# A nanobody interface with primosomal replication protein N

An isoleucine preceded by two glycines marked the binding site on primosomal replication protein N from Rhodocyclales. It lay on a surface made mostly of β-strands, which also carried a group of glutamates and adjoined the C-terminal tail. The binder was a 120-residue nanobody (VHH). All structures and binding outcomes were computed, and none had experimental support.

Target sequence: MPQGAENTVRIGGILVAREALRWTPARVPVLDLRIEHGSRQVEAEVEREVSCELAIRAVGAVAQQIEVVPLGTSILIEGFLGAKSAKNRNPVLHVRTFELLEGN

Starting binder sequence: EVQLVESGGGLVKPGGSLRLSCAASGFTLEIFFMAWFRQAPGKEREFVSAIKRDGSTNYADSVKGRFTISRDNAKNSLYLQMNSLRAEDTAVYYCAAWQFVSSGGFYAYWGQGTLVTVSS

Structure prediction before any mutation:
């Protein structure tokens, strides 16, 4: 288990984009996705609406599991943040687990 | 009961325009997120545009600058103005809405779709 500062994110959103599944030279599947997040939050005792787009990366078995989720699905993701690359420091959420949320 | 009903689809020439409408009814809780998706024959459903409750919008790269999403809260309706239409915009267009629930998630609701055909 890695040690260091806490890095766990749990966030919900709408799955809006998915790139093609690809494989590393070591035969590890990788999938890049994007969600649209929206919520209402209390900050400094004031309620405000927040929204954002979030890049998601799934690696290994979870990539194959999430690949079949239809676009437009409500999804809850738990994972950790990392930089997109050494040069692009924008955060990407790496998926550890996900749940699908359904409408009535 | 929740219902989303799309209208405004049809046949249009390349370069033409159409305006899609989506009437939403039956929601007892706040609709947080509304969007248009589309599905061409033999292809996966794809995101077109979304509008959030705060009025912010997002568009797929393939439609930016040509399509405009809007919402009329008084009529509980969603619109998609489609300009400079191309053959590749041919699809069934779906209205979707996400309703926030107290358990921390969203329920997704989908309309039946309206066909847009762009053909000379």
């Amino acid at each position: 288990m890695p040690q260091g500062a806490e890095n766990t994110v749990r966030i919900g959103g709408i799955l809006v984009a998915r790139e093609a599944l690809r494989w590393t030279p070591a035969r590890v599947p990788v999938l890049d996705l994007r969600i649209e997040h929206g919520s209402r939050q209390v900050e400094a005792e004031v309620e405000r609406e927040v929204s954002c787009e979030l890049a998601i990366r799934a690696v290994g078995a979870v990539a194959q599991q999430i690949e079949v989720v239809p676009l437009g699905t409500s999804i809850l993701i738990e994972g950790f943040l990392g930089a997109k690359s050494a040069k692009n420091r924008n955060p990407v959420l790496h998926v550890r687990t996900f749940e699908l949320l359904e409408g009535n | 009961e929740v219902q989303l009903v799309e209208s405004g689809g049809g046949l249009v020439k390349p370069g033409g325009s159409l305006r899609l409408s989506c009437a939403a009814s039956g929601f007892t809780l706040e609709i947080f997120f509304m969007a248009w998706f589309r599905q061409a024959p033999g292809k996966e459903r794809e995101f077109v545009s979304a509008i959030k409750r705060d009025g912010s919008t997002n568009y797929a790269d393939s439609v930016k600058g040509r399509f405009t999403i809007s919402r009329d809260n008084a009529k509980n309706s969603l619109y998609l103005q489609m300009n400079s239409l191309r053959a590749e915009d041919t699809a069934v267009y779906y209205c979707a809405a996400w309703q926030f629930v107290s358990s921390g998630g969203f329920y997704a609701y989908w309309g039946q779709g309206t066909l847009v055909t762009v053909s000379s």

Residues were numbered sequentially along each chain, without an antibody numbering scheme, and belong to the binder unless marked as the target's. Each mutant was compared with the parent sequence, the best design up to that point.

## CDR1 and the target isoleucine

The F33H mutant was likely a far poorer binder than the parent sequence. In CDR1, F33 had rested against target I14 and E36, whereas the histidine mutant could not be placed reliably on the target. Histidine keeps a flat ring but is smaller and more polar, which probably made it a poor cover for the isoleucine.

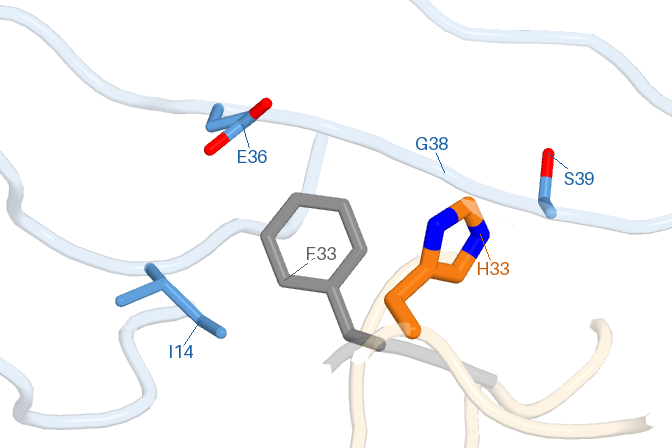
F33H with target I14, E36, G38 and S39, showing the old side chain in gray, the new one in orange and target residues in blue. Only one of the repeated predictions is pictured each time, with dashes for its possible hydrogen bonds; the discussion ignores those that don't recur across predictions.

Modeling suggested that, upon F33K, the binder lost much of its affinity. No dependable binding mode emerged. Although lysine could in principle pair with target E36, the result implied that nonpolar contact with target I14 mattered more here. F33 was retained.

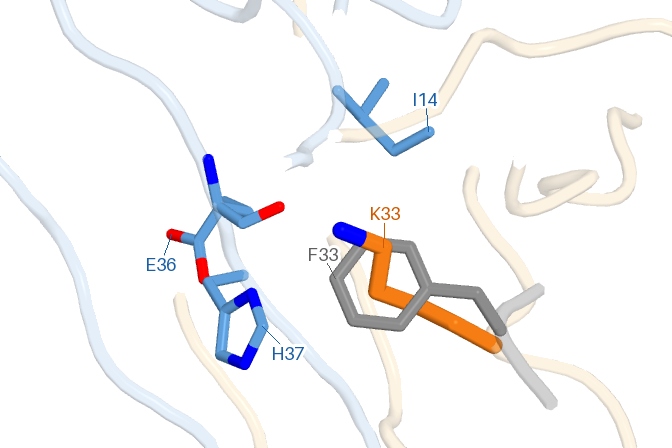
F33K laid onto the parent's pose, with target I14, E36 and H37.

## The glutamate patch and the C-terminal tail

With R53K/N58R/Y107S, binding was expected to decrease. In the parent's CDR2, R53 formed a salt bridge with target E49, and N58 hydrogen-bonded to target E36 and E53. In CDR3, Y107 lay against target G103 and N104 in the tail. The mutant's placement was uncertain, and the loss could not be assigned to any one substitution.

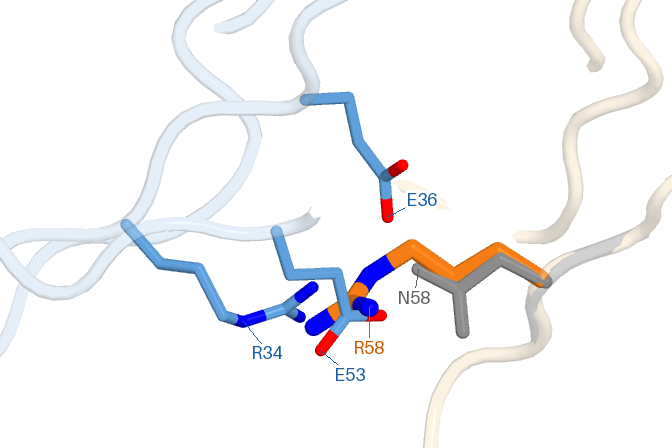
N58R laid onto the parent's pose, with target R34, E36 and E53.

Judged against the same parent sequence, Y107D conferred diminished predicted binding. The model gave no reliable arrangement for this complex. A short carboxylate probably could not replace the broad surface that tyrosine had offered to target G103 and N104.

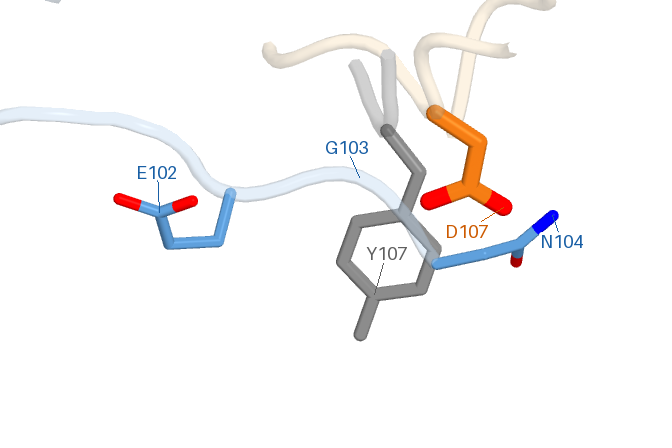
Y107D with target E102, G103 and N104.

## The central strands and their rim

The F32I/F33M mutant was likely on par with the parent sequence and was not carried forward. I32 kept the contact of F32 with target G38 but not with target E49, while M33 covered target I14 and E36 as phenylalanine had. Contacts also appeared elsewhere, including F106 with target G13. In this pairing at least, position 33 seemed to need nonpolar bulk more than an aromatic ring.

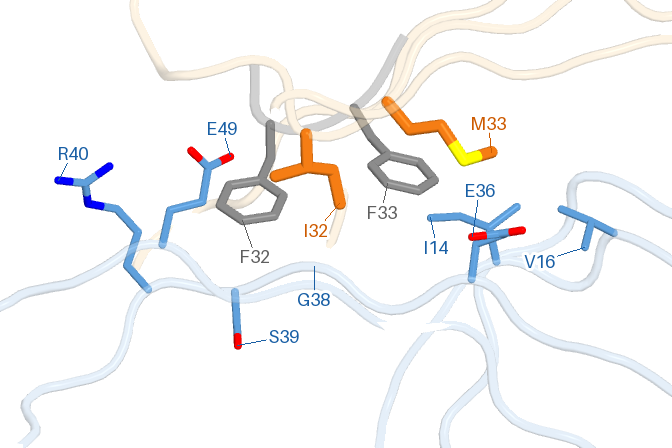
F32I/F33M with target I14, V16, E36, G38, S39, R40 and E49.

Upon E30S/F33S/R53K, modeled affinity fell sharply. The substitutions removed the E30 carboxylate that had paired with target R40, took away the ring over target I14 and altered the partner of target E49. No trustworthy complex resulted. The earlier polar replacements at position 33 made F33S a plausible cause, although it was not tested alone.

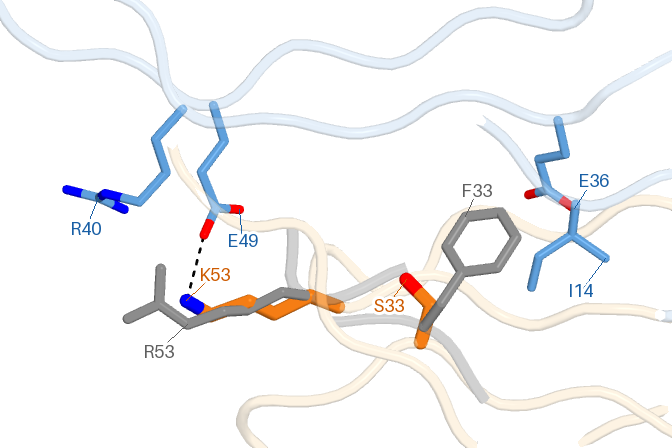
R53K and F33S with target I14, E36, R40 and E49.

For E30W/F106Y, binding was expected to increase, and this mutant became the parent sequence. W30 lay against target R40, giving up the salt bridge but also removing a negative charge near target E49. F106 had contacted target S74, and Y106 extended that contact to target G13 and I14. It also hydrogen-bonded to the backbone of target G38 and, through its own backbone, to target S74. The added hydroxyl plausibly anchored the ring where glycines left the target's main chain accessible, but either substitution could have contributed.

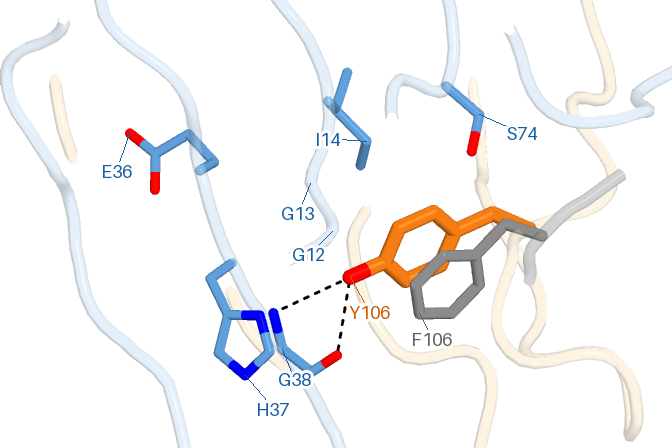
F106Y with target G12, G13, I14, E36, H37, G38 and S74.

Against this new parent, W30D/N58S conferred improved predicted binding and was carried forward. D30 restored the salt bridge to target R40 without the close approach to target E49 seen with glutamate. S58 kept a hydrogen bond to target E36 but gave up the contacts of N58 with target E53, and F32 no longer touched target H37. These mixed changes did not reveal the source of the gain.

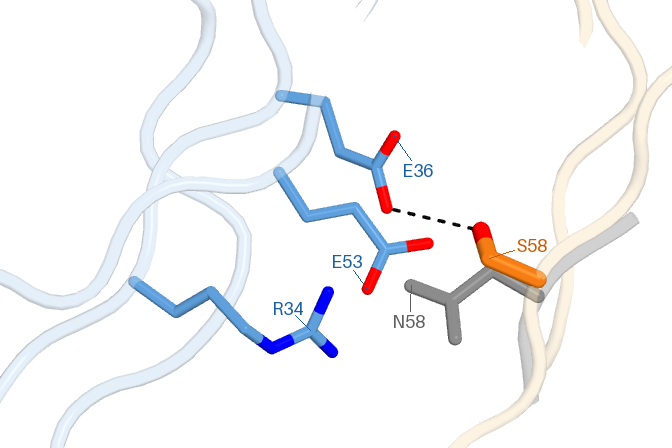
N58S with target R34, E36 and E53.

The W98F mutant was likely a better binder than the parent sequence and replaced it. In CDR3, W98 had contacted target I14 and G72 and hydrogen-bonded to the latter's backbone, whereas F98 touched only target I14. F33 gained contacts with target H37 and G38, while F32 left target I14 and F100 left target G38 and S39. The smaller ring may have let the loops settle more favorably around the isoleucine, outweighing the lost hydrogen bond.

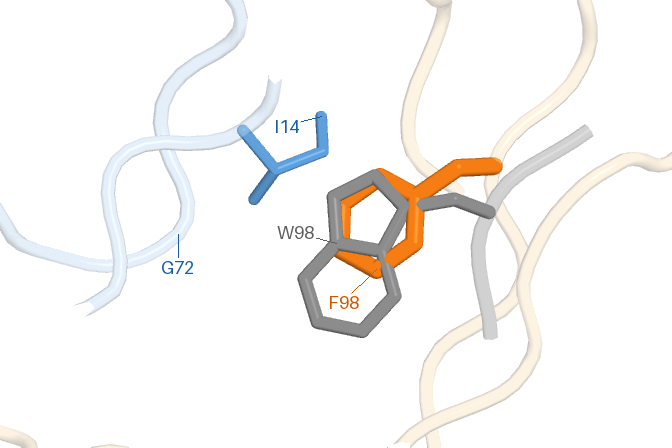
W98F with target I14 and G72.

## CDR2 and neighboring loops along the acidic strands

Modeling suggested that the binder lost affinity upon K52R/D54T/Y107F. R52 preserved the salt bridges of K52 with target E36 and E53 but not its contact with target S51, and T54 lost the hydrogen bond of D54 to that serine. F107 lay against target G103 and N104, whereas Y107 in this parent only grazed target E102. Among other shifts, S58 lost its hydrogen bond to target E36. A disturbed polar network in CDR2 offered one explanation, though no substitution was isolated.

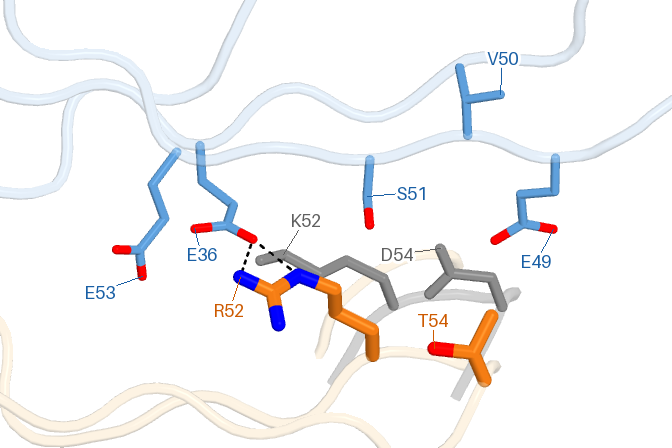
K52R/D54T with target E36, E49, V50, S51 and E53.

With F32Y, binding was expected to stay level, and the parent sequence was kept. The ring's contacts shifted from target S39 and R40 to target G38 and S39, and the hydroxyl found no hydrogen-bond partner on the target. Together with the earlier isoleucine mutant, this suggested that position 32 was fairly tolerant.

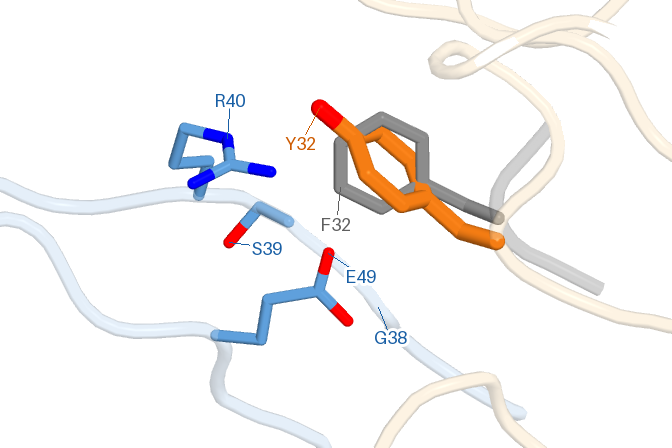
F32Y with target G38, S39, R40 and E49.

Relative to the parent sequence, S58R/Y107V weakened predicted binding. R58 replaced the hydrogen bond to target E36 with a salt bridge and reached target E53, but it also brought positive charge close to target R34. V107 touched target G103, and F33 lost contact with target H37 and G38. Repulsion may have offset the new salt bridge, although removal of the Y107 ring was also a possible cause.

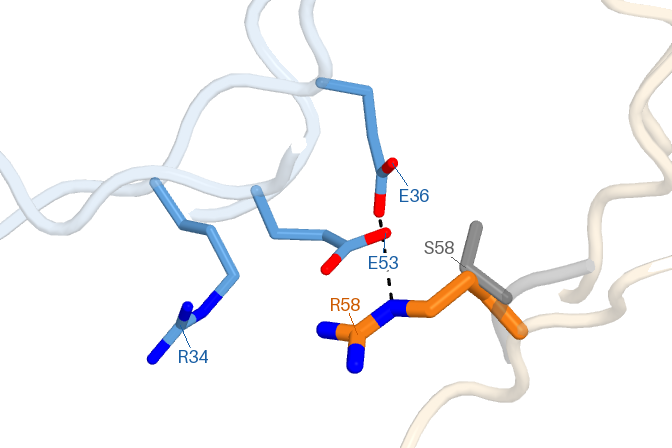
S58R with target R34, E36 and E53.

The L29I/D54Y/S103D mutant was likely a far poorer binder. I29, like leucine, merely brushed target R40. Y54 exchanged the hydrogen bond to target S51 for contact with target E49, and D103 lost the contact that serine had made with target L101. Bulk at position 54 or charge beside a target leucine could each have been costly, but their effects were not separated.

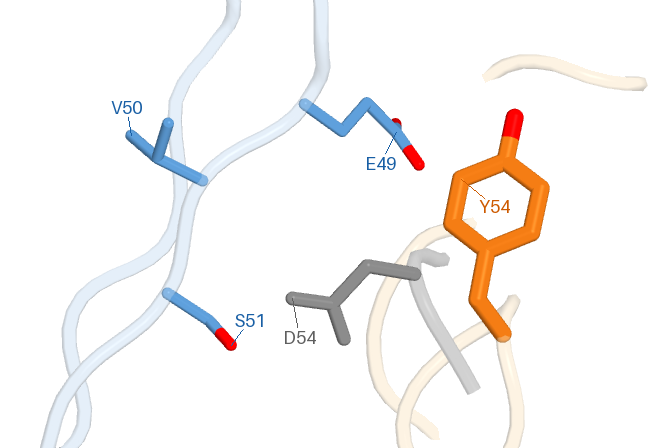
D54Y with target E49, V50 and S51.

## Position 58 and the nonpolar surfaces under CDR3

Upon D30E/S58T/G105L, the binder gained modeled affinity, and all three substitutions entered the parent sequence. Position 30 had by then no stable target contact with either side chain. T58 kept the hydrogen bond to target E36 and added packing against target E36 and E53. G105 had scarcely reached the target, whereas L105 settled against target S74, I75, L76, L100 and L101. Burial of this largely nonpolar patch was a plausible source of the gain, though G105L was not tested alone.

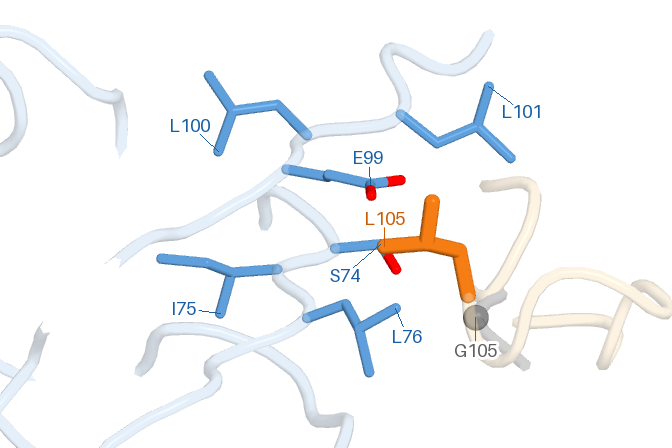
G105L with target S74, I75, L76, E99, L100 and L101.

For T58F, binding was expected to decrease greatly. F58 still touched target E36 but lost the hydrogen bond to it and the contact with target E53. K52 also lost its salt bridge to target E53. A large nonpolar ring apparently suited these carboxylates much less than a small hydroxyl-bearing side chain, and T58 was retained.

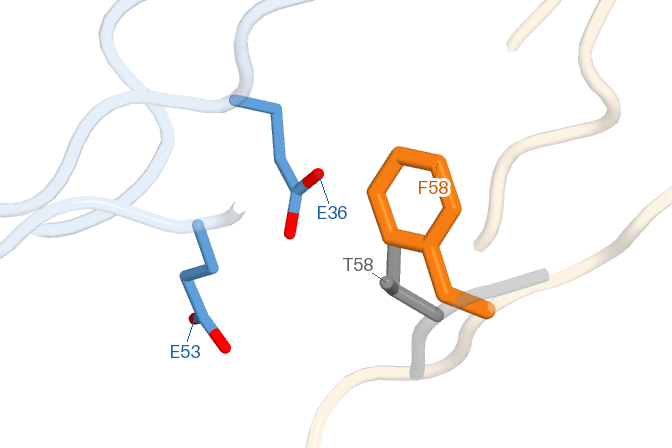
T58F with target E36 and E53.

Judged against the parent sequence, F98M conferred greatly diminished predicted binding. F98 had rested on target I14, and the methionine mutant had no well-defined placement. Since both tryptophan and phenylalanine had supported a defined complex, this position seemed to require a rigid aromatic ring, with hydrophobicity alone insufficient.

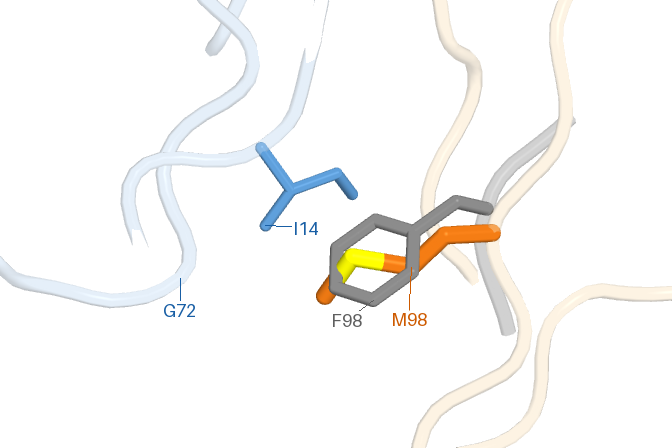
F98M with target I14 and G72.

The G104F/L105R mutant was likely a poorer binder and was not kept. F104 pressed against target L76, which glycine had hardly reached, but R105 gave up the packing of leucine and only skimmed target L101. Placing a charge at the nonpolar patch probably cost more than the added ring recovered.

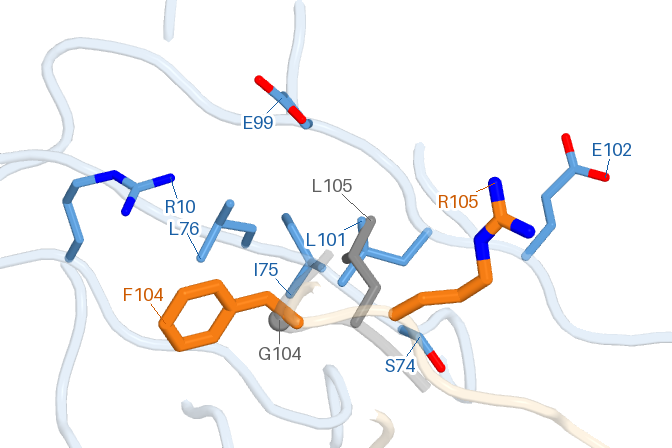
G104F/L105R with target R10, S74, I75, L76, E99, L101 and E102.

## The interface as a whole

The best design differed from the start by N58T/W98F/G105L/F106Y, position 30 having returned to glutamate. It was predicted to bind far better than the starting design, and its interface was modeled with confidence.

Final binder sequence: EVQLVESGGGLVKPGGSLRLSCAASGFTLEIFFMAWFRQAPGKEREFVSAIKRDGSTTYADSVKGRFTISRDNAKNSLYLQMNSLRAEDTAVYYCAAFQFVSSGLYYAYWGQGTLVTVSS

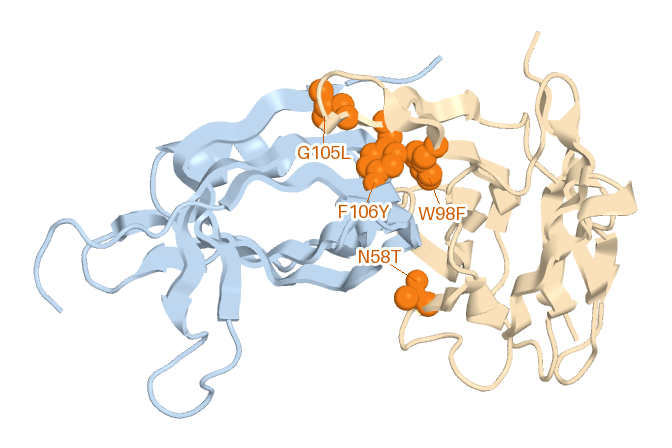
The final complex, with the target in pale blue, the binder in pale orange and the side chains that differ from the start as orange spheres.

The predictions favored nonpolar cover for target I14, with phenylalanine at position 98 and phenylalanine, or possibly methionine, at position 33. Favored combinations also included tyrosine at 106, bonded to the backbone of target G38, and leucine at 105 on the patch around target L76 and L101. Y107 lay along the target's tail. Framework residues F37, E44, R45, F47 and W110 also made contact but were never varied.

Along the acidic strands, the predictions favored designs with K52 paired to target E36 and E53, R53 paired to target E49, D54 bonded to target S51, and a small hydrogen-bonding residue such as threonine or serine at 58. Positions 30 and 32 appeared more permissive. Single substitutions argued against polar or charged residues at 33, methionine at 98, phenylalanine at 58 and aspartate at 107. Combined substitutions gave weaker grounds for avoiding arginine at 58 or 105 and for leaving D54 in place.